Fitting a nanobody to a helical patch on TusB

A tyrosine, ringed by side chains from all three binding loops of a nanobody, marked the site studied here. It belonged to the target, the sulfurtransferase complex subunit TusB from Ferrimonas. All structures and binding outcomes below were predicted, and none was tested by experiment.

The target sequence was: MLHTQSRSPADSDALELMLRTLTPGDGVLLMQDAVIAATLPHWQQVLAGRPCYALREDLEARGLISRVRVPIEVVDYDKFVQLTLEFEKVQAW

The starting nanobody was: QLQLVESGGGLVQAGGSMRLSCAASRNAGYKYVGWHRQAPGKQRELVAKIEGDGISYADSVKGRFTISRDNTKNTVYLQMNSLKVEDTAVYYCAAIEASTTPLYWGQGTQVTVSS

Folding the sequences together gives this model.
Amino acid sequence: MLHTQSRSPADSDALELMLRTLTPGDGVLLMQDAVIAATLPHWQQVLAGRPCYALREDLEARGLISRVRVPIEVVDYDKFVQLTLEFEKVQAW
Amino acid sequence: QLQLVESGGGLVQAGGSMRLSCAASRNAGYKYVGWHRQAPGKQRELVAKIEGDGISYADSVKGRFTISRDNTKNTVYLQMNSLKVEDTAVYYCAAIEASTTPLYWGQGTQVTVSS
């Protein structure tokens, strides 16, 4: 399953609630205000064991692109489209 | 939720032309709109897209297909000329809204090109 997150961890518990539902092979896509988590050491560590992505366009709009570190992959819209085909289901938070 | 509805598919002879439409259920700005297709036994592939101000096409359709957008009708078109049997597929549209939203897929429209 691909989980998509749109809200900042400063404003919502959605990222923490998602952690309780993750199974092996699940991926995480950070978009909108949630992309700030890709720059935070806590979330970089918590998400390190799985496929994790952050939208380039949202990072650029917030001036965050240079702060993203491995293992979080920066992705464009072409990769976003491909990810929704690679995972059998998409769950929005 | 945004809904995308494809139309205009059907049976056409090789060498013929066909125009597909993808109508959106509301007036929304898009960061991405694209046409994809899935032939029997193959994976879904990009055909044509509009991303920001840029338009691009798969190599197999360049010069034959044209993507366009009518913002007054919230509709994206795919004009297909010089159709080949190899163009037979289900054609899907996809869109990403500019504001906040996940990617949306249409349900698909069948295009069948007969010799």

Residues were numbered sequentially along each chain, not by an antibody scheme. The tyrosine, target Y77, lay in a helix with D78, F80, V81, T84 and L85. Against it the binder placed K31 and Y32 from CDR1, E51 from CDR2 and I96 from CDR3. Binder K49 paired with target D78, and binder L103 covered target F80 and V81. Farther along the helix, the binder's framework residues H36, R44 and W105 met target V81, T84 and L85. Each round mutated the best design so far, called the baseline.

In round 1, our model estimated that S99A and L103N, both in CDR3, greatly diminished binding. S99 had made a backbone hydrogen bond to target Q32, and L103 had rested on target F80 and V81. The variant could not be placed reliably. A polar asparagine probably suited that greasy patch poorly, although the two mutations were not tested apart.

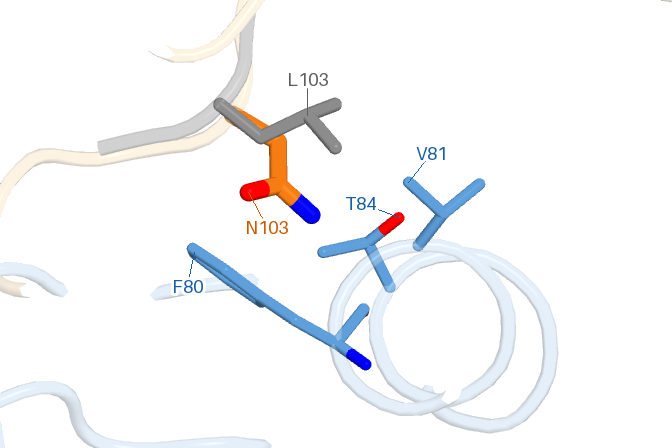
L103N near target F80, V81 and T84, with the variant laid onto the earlier pose, the old side chain gray, the new one orange and target residues blue. Dashes in these pictures mark polar contacts in a single prediction; only those that persist from model to model count as bonds in the text.

Round 2 set E51K and T100M against the baseline, and the predicted advantage went to the baseline. Binder E51 had touched target Y77 while lying near the like charge of D78, and binder T100 had touched target Q32. A lysine might have been expected to relieve the repulsion, but no dependable pose emerged, and the contacts left the loss unexplained.

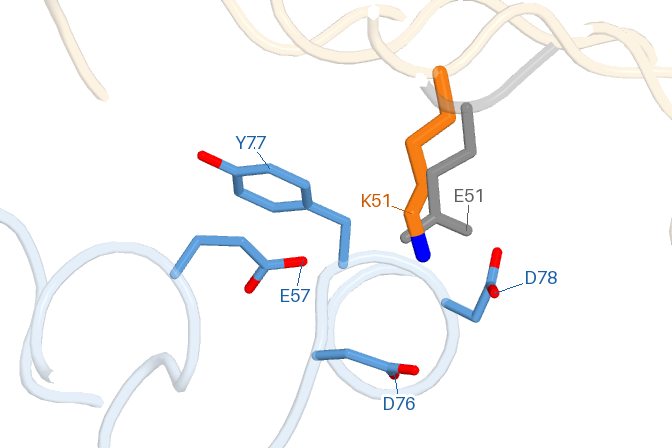
E51K with target E57, D76, Y77 and D78.

Round 3 evaluated T101M in CDR3, and the variant was predicted to bind about as tightly as the baseline. The threonine had made no steady contact, whereas the longer methionine reached target Q32 and Y77. Meanwhile, neighboring binder T100 lost its contact with Q32, so gain and loss may have cancelled. The mutation was not kept in this round.

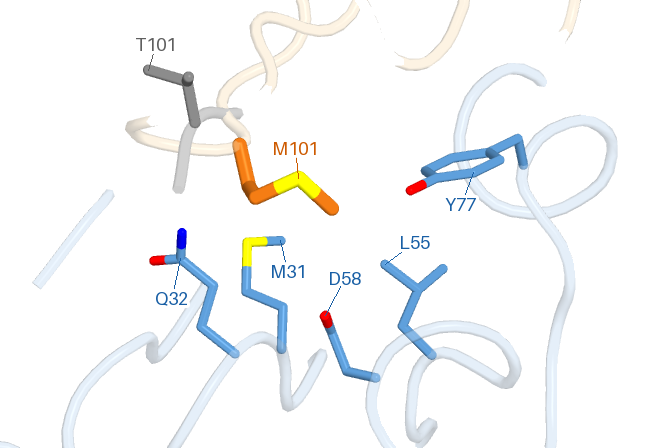
T101M among target M31, Q32, L55, D58 and Y77.

In round 4, modelling of K49E placed it far below the baseline. This CDR2 lysine had lain against target D78 and formed a salt bridge with it, while the glutamate variant had no convincing pose. Because the mutation stood alone, the loss could be assigned to position 49, most likely because an attraction between opposite charges became a repulsion between two acids.

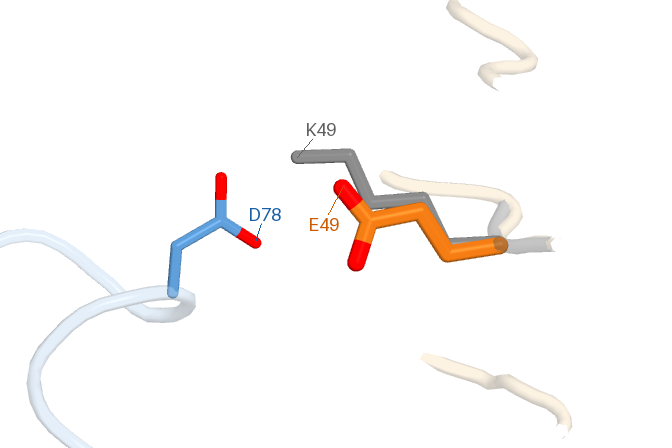
K49E beside target D78, with the variant laid onto the earlier pose.

Owing to Y32W and T101M in round 5, the modelled complex strengthened. Binder W32 kept the tyrosine's packing on target Y77 and V81 and added a hydrogen bond to D78. An indole offers both a broad face and an NH donor, a plausible match for a nonpolar surface bordered by an acid. Binder M101 again reached target Q32 and Y77 as T100 lost its contact, and binder I96 gained target V81. Since T101M alone had made little difference, Y32W was the likely source of the gain. Both entered the baseline.

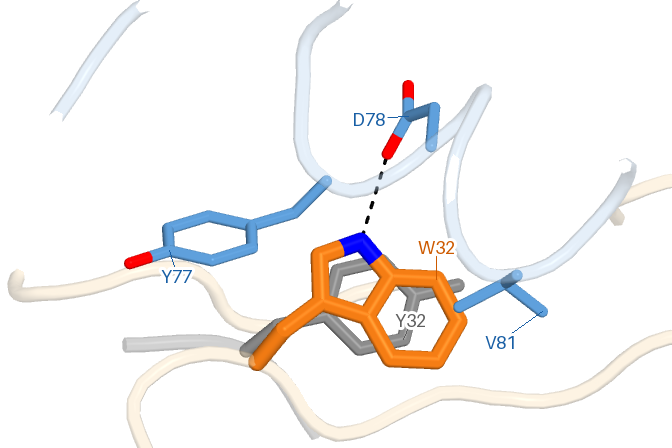
Y32W with target Y77, D78 and V81.

In round 6, the model estimated that K31M diminished binding. Binder K31, initially paired with target D58, formed a salt bridge with E57 in this baseline and leaned on Y77. Methionine preserved a long, flexible chain but removed the charge, and the variant's placement was uncertain. This suggested that the lysine's charged tip mattered beyond any packing by its stem.

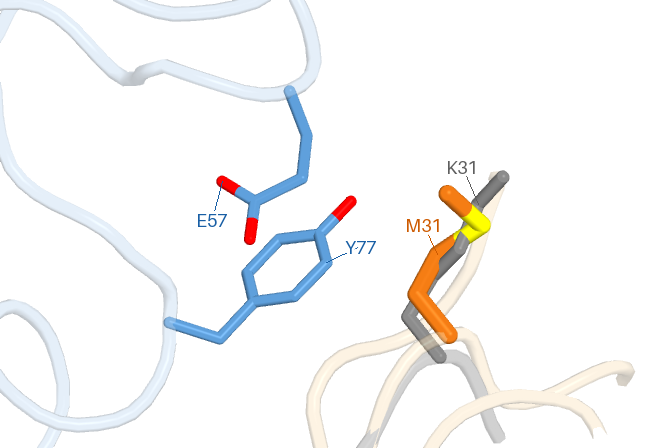
K31M with target E57 and Y77.

Round 7 compared E51Y and M101F with the baseline, and the prediction favored the baseline. The pair removed a binder acid near target D78 and replaced the methionine lying on target Q32 and Y77. Two rigid rings may have been harder to accommodate than flexible chains, but there was no trustworthy pose to confirm this.

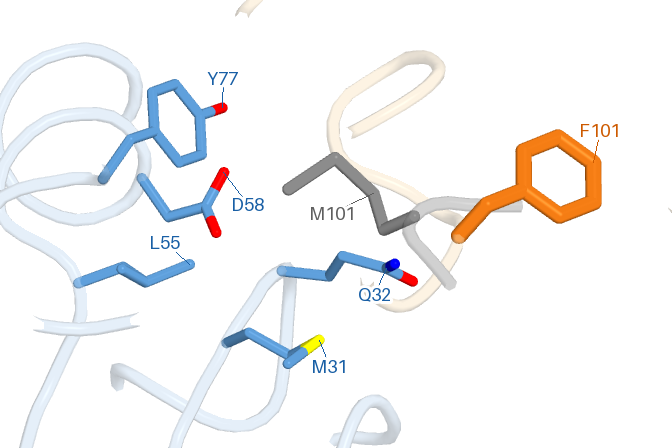
M101F among target M31, Q32, L55, D58 and Y77.

Round 8 examined K31G with L103H, and the result was a far looser predicted binder. Glycine deleted the side chain that had engaged target E57 and Y77, while histidine put a polar ring where leucine had been covering target F80, V81 and T84. The model settled on no clear arrangement, and either change could have contributed.

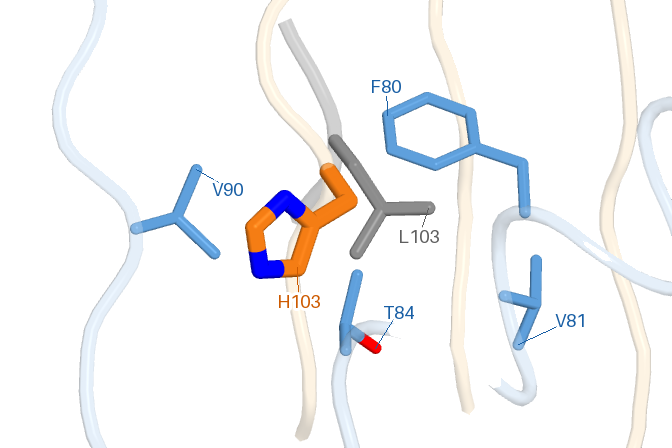
L103H with target F80, V81, T84 and V90.

In round 9, the prediction for K49F and I96L put them far below the baseline. Phenylalanine could not replace the salt bridge to target D78. Leucine kept position 96 hydrophobic but moved the branch point of a side chain that had fitted against target Y77, F80 and V81. The new contacts could not be read reliably. Given round 4, the lost charge was the stronger suspect.

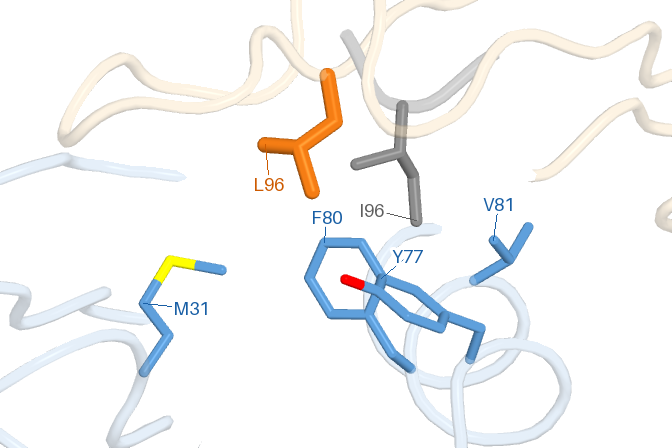
I96L with target M31, Y77, F80 and V81.

With K49N and L103W in round 10, the computed complex weakened sharply, and no credible pose remained. Asparagine was polar, but shorter than lysine and unable to offer target D78 an opposite charge. Tryptophan may also have been too bulky for the place that leucine had occupied over target F80, V81 and T84.

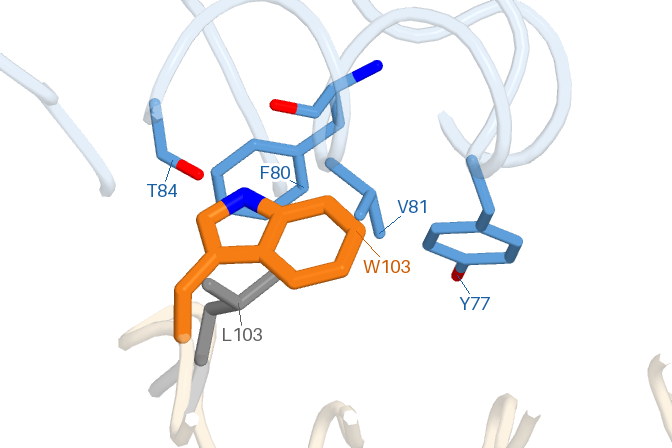
L103W near target Y77, F80, V81 and T84, with the variant laid onto the earlier pose.

In round 11, our model estimated that E51L and M101Q reduced binding. Binder L51 removed the like charge near target D78 but only grazed Y77. Binder Q101 still lay on target Y77 and formed hydrogen bonds to it and to D58, while giving up the methionine's contact with Q32. Polar groups must shed water to pair at an interface, so the new bonds may have yielded little net benefit.

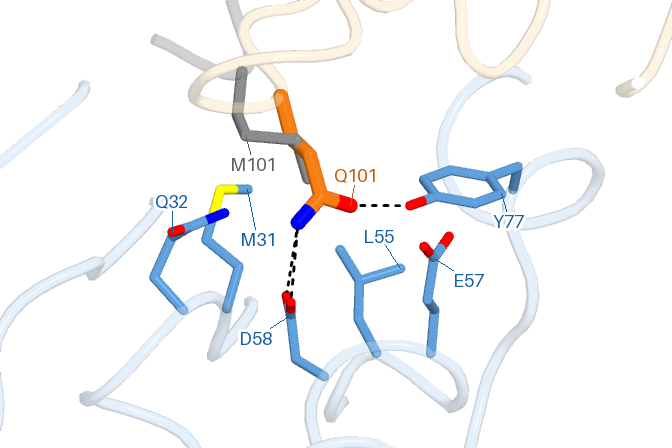
M101Q among target M31, Q32, L55, E57, D58 and Y77.

Round 12 set K49R and L103V against the baseline, and the predicted advantage went to the variant. Arginine preserved the packing and salt bridge with target D78, and valine still covered target F80, V81 and T84. Binder framework residue L46 also came into contact with D78. A broader cation and a smaller hydrophobic group may have let the surfaces settle together differently, though neither mutation could be credited alone. Both were carried forward.

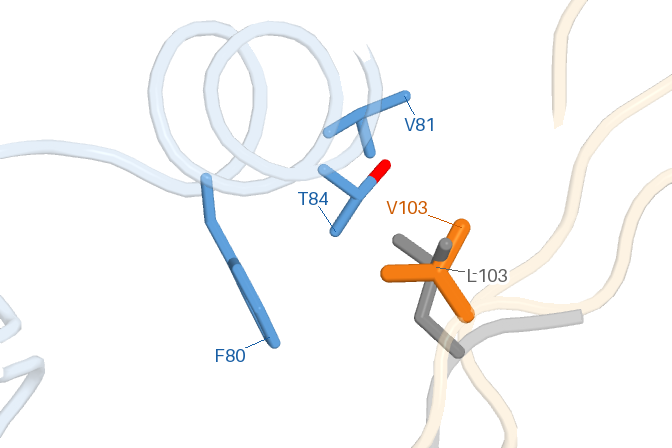
L103V with target F80, V81 and T84.

Round 13 evaluated E51V with M101I, and the variant was predicted to bind more loosely. In the new baseline, binder E51 touched target Y77 near the acids E57 and D78, and binder M101 rested on target M31. Isoleucine retained the M31 contact, but valine made no steady contact, and binder L46 parted from D78. The lost packing apparently outweighed any relief of repulsion.

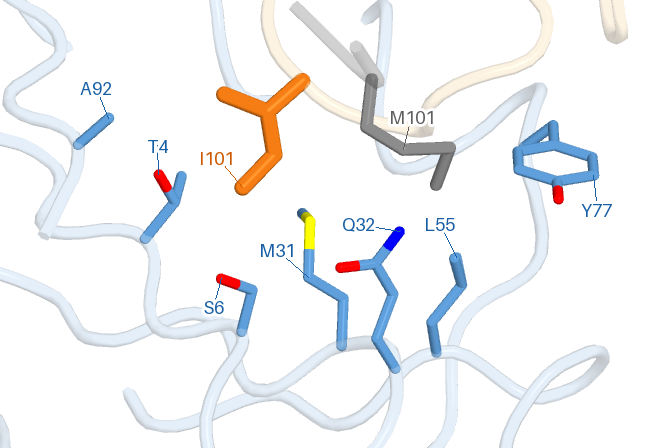
M101I with target residues including M31, Q32, L55 and Y77.

In round 14, modelling of E51D and I96F ranked them below the baseline. The shorter aspartate kept a negative charge near target D78 yet no longer reached Y77. Binder F96 held target Y77 and F80 but exchanged V81 for M31, and binder W105 lost its hydrogen bond to target T84. The larger ring may have shifted the nanobody's seat on the helix.

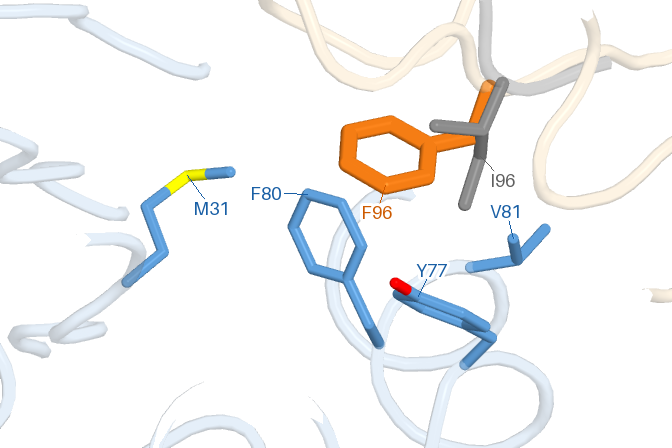
I96F with target M31, Y77, F80 and V81.

Owing to R49Y and V103I in round 15, the predicted complex became much weaker and had no well-defined pose. Isoleucine added just one carbon over target F80, V81 and T84, where both leucine and valine had been accommodated. Tyrosine removed the positive partner of target D78, which seemed the likelier cause.

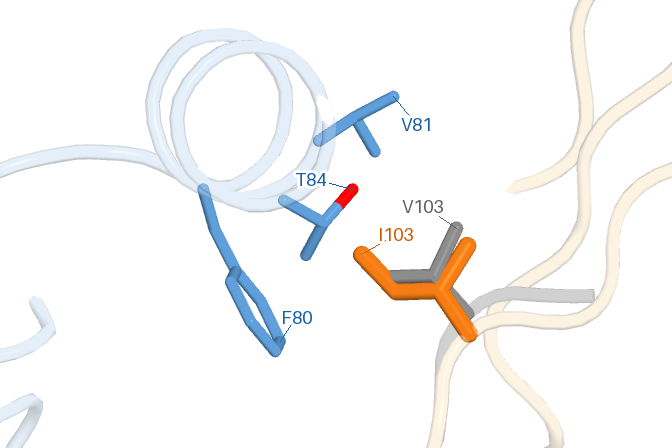
V103I with target F80, V81 and T84.

In round 16, the model estimated that K31V and A94W greatly diminished binding. Valine could not sustain the salt bridge to target E57. Binder A94, at the base of CDR3, had only brushed target V81, but that did not guarantee room for a tryptophan. Crowding may have compounded the lost charge, although the pose was too uncertain to tell.

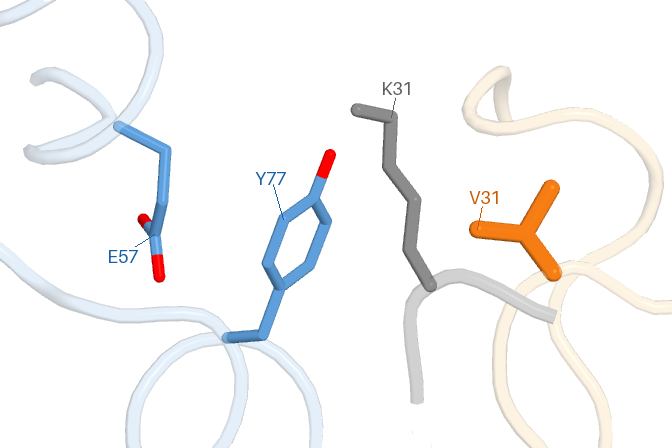
K31V with target E57 and Y77.

Round 17 compared P102Q in CDR3 with the baseline, and a large predicted advantage went to the variant, which became the new baseline. Neither proline nor glutamine made steady contact with the target, so contacts did not explain the gain. Proline restricts the backbone, and replacing it may have helped the loop seat its neighbors, binder M101 and V103.

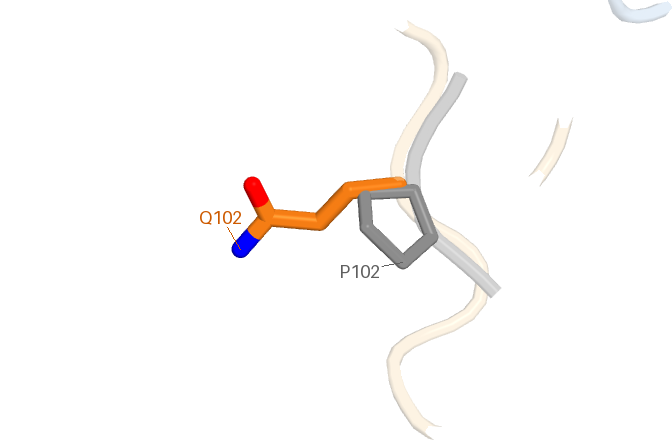
P102Q, with no target residue close enough to be drawn.

The best design overall came from round 17 and carried Y32W, K49R, T101M, P102Q and L103V. It was predicted to bind far better than the start, and its interface was modelled with confidence.

Its sequence was: QLQLVESGGGLVQAGGSMRLSCAASRNAGYKWVGWHRQAPGKQRELVARIEGDGISYADSVKGRFTISRDNTKNTVYLQMNSLKVEDTAVYYCAAIEASTMQVYWGQGTQVTVSS

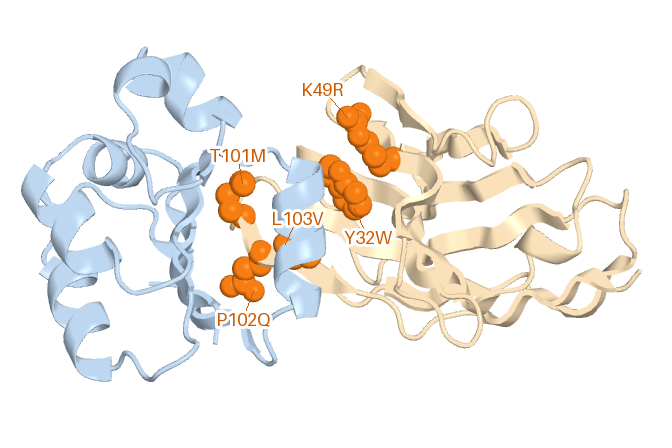
The whole final complex, with the target pale blue, the binder pale orange and side chains that differ from the start as orange spheres.

Taken together, the predictions favored a hydrophobic cover for the target helix, flanked by positive charges. Binder position 49 called for lysine or arginine opposite target D78, and position 31 for lysine near target E57. Every variant lacking either charge fared worse. Tryptophan suited position 32, where it packed on target Y77 and V81 and hydrogen-bonded to D78. Modest aliphatic side chains, binder I96 and V103, covered target F80 and V81, while a flexible M101 reached target M31 and Y77. The binder's framework residues R44, L46 and W105 completed the interface but were never varied.

The predictions also preferred glutamine to proline at binder position 102. They discouraged polar or bulky residues at 103, large rings at 94 and 96, and replacement of E51 despite its acidic neighbors on the target. Those cautions rested on paired mutations, and so were less certain than the case for keeping the two positive charges.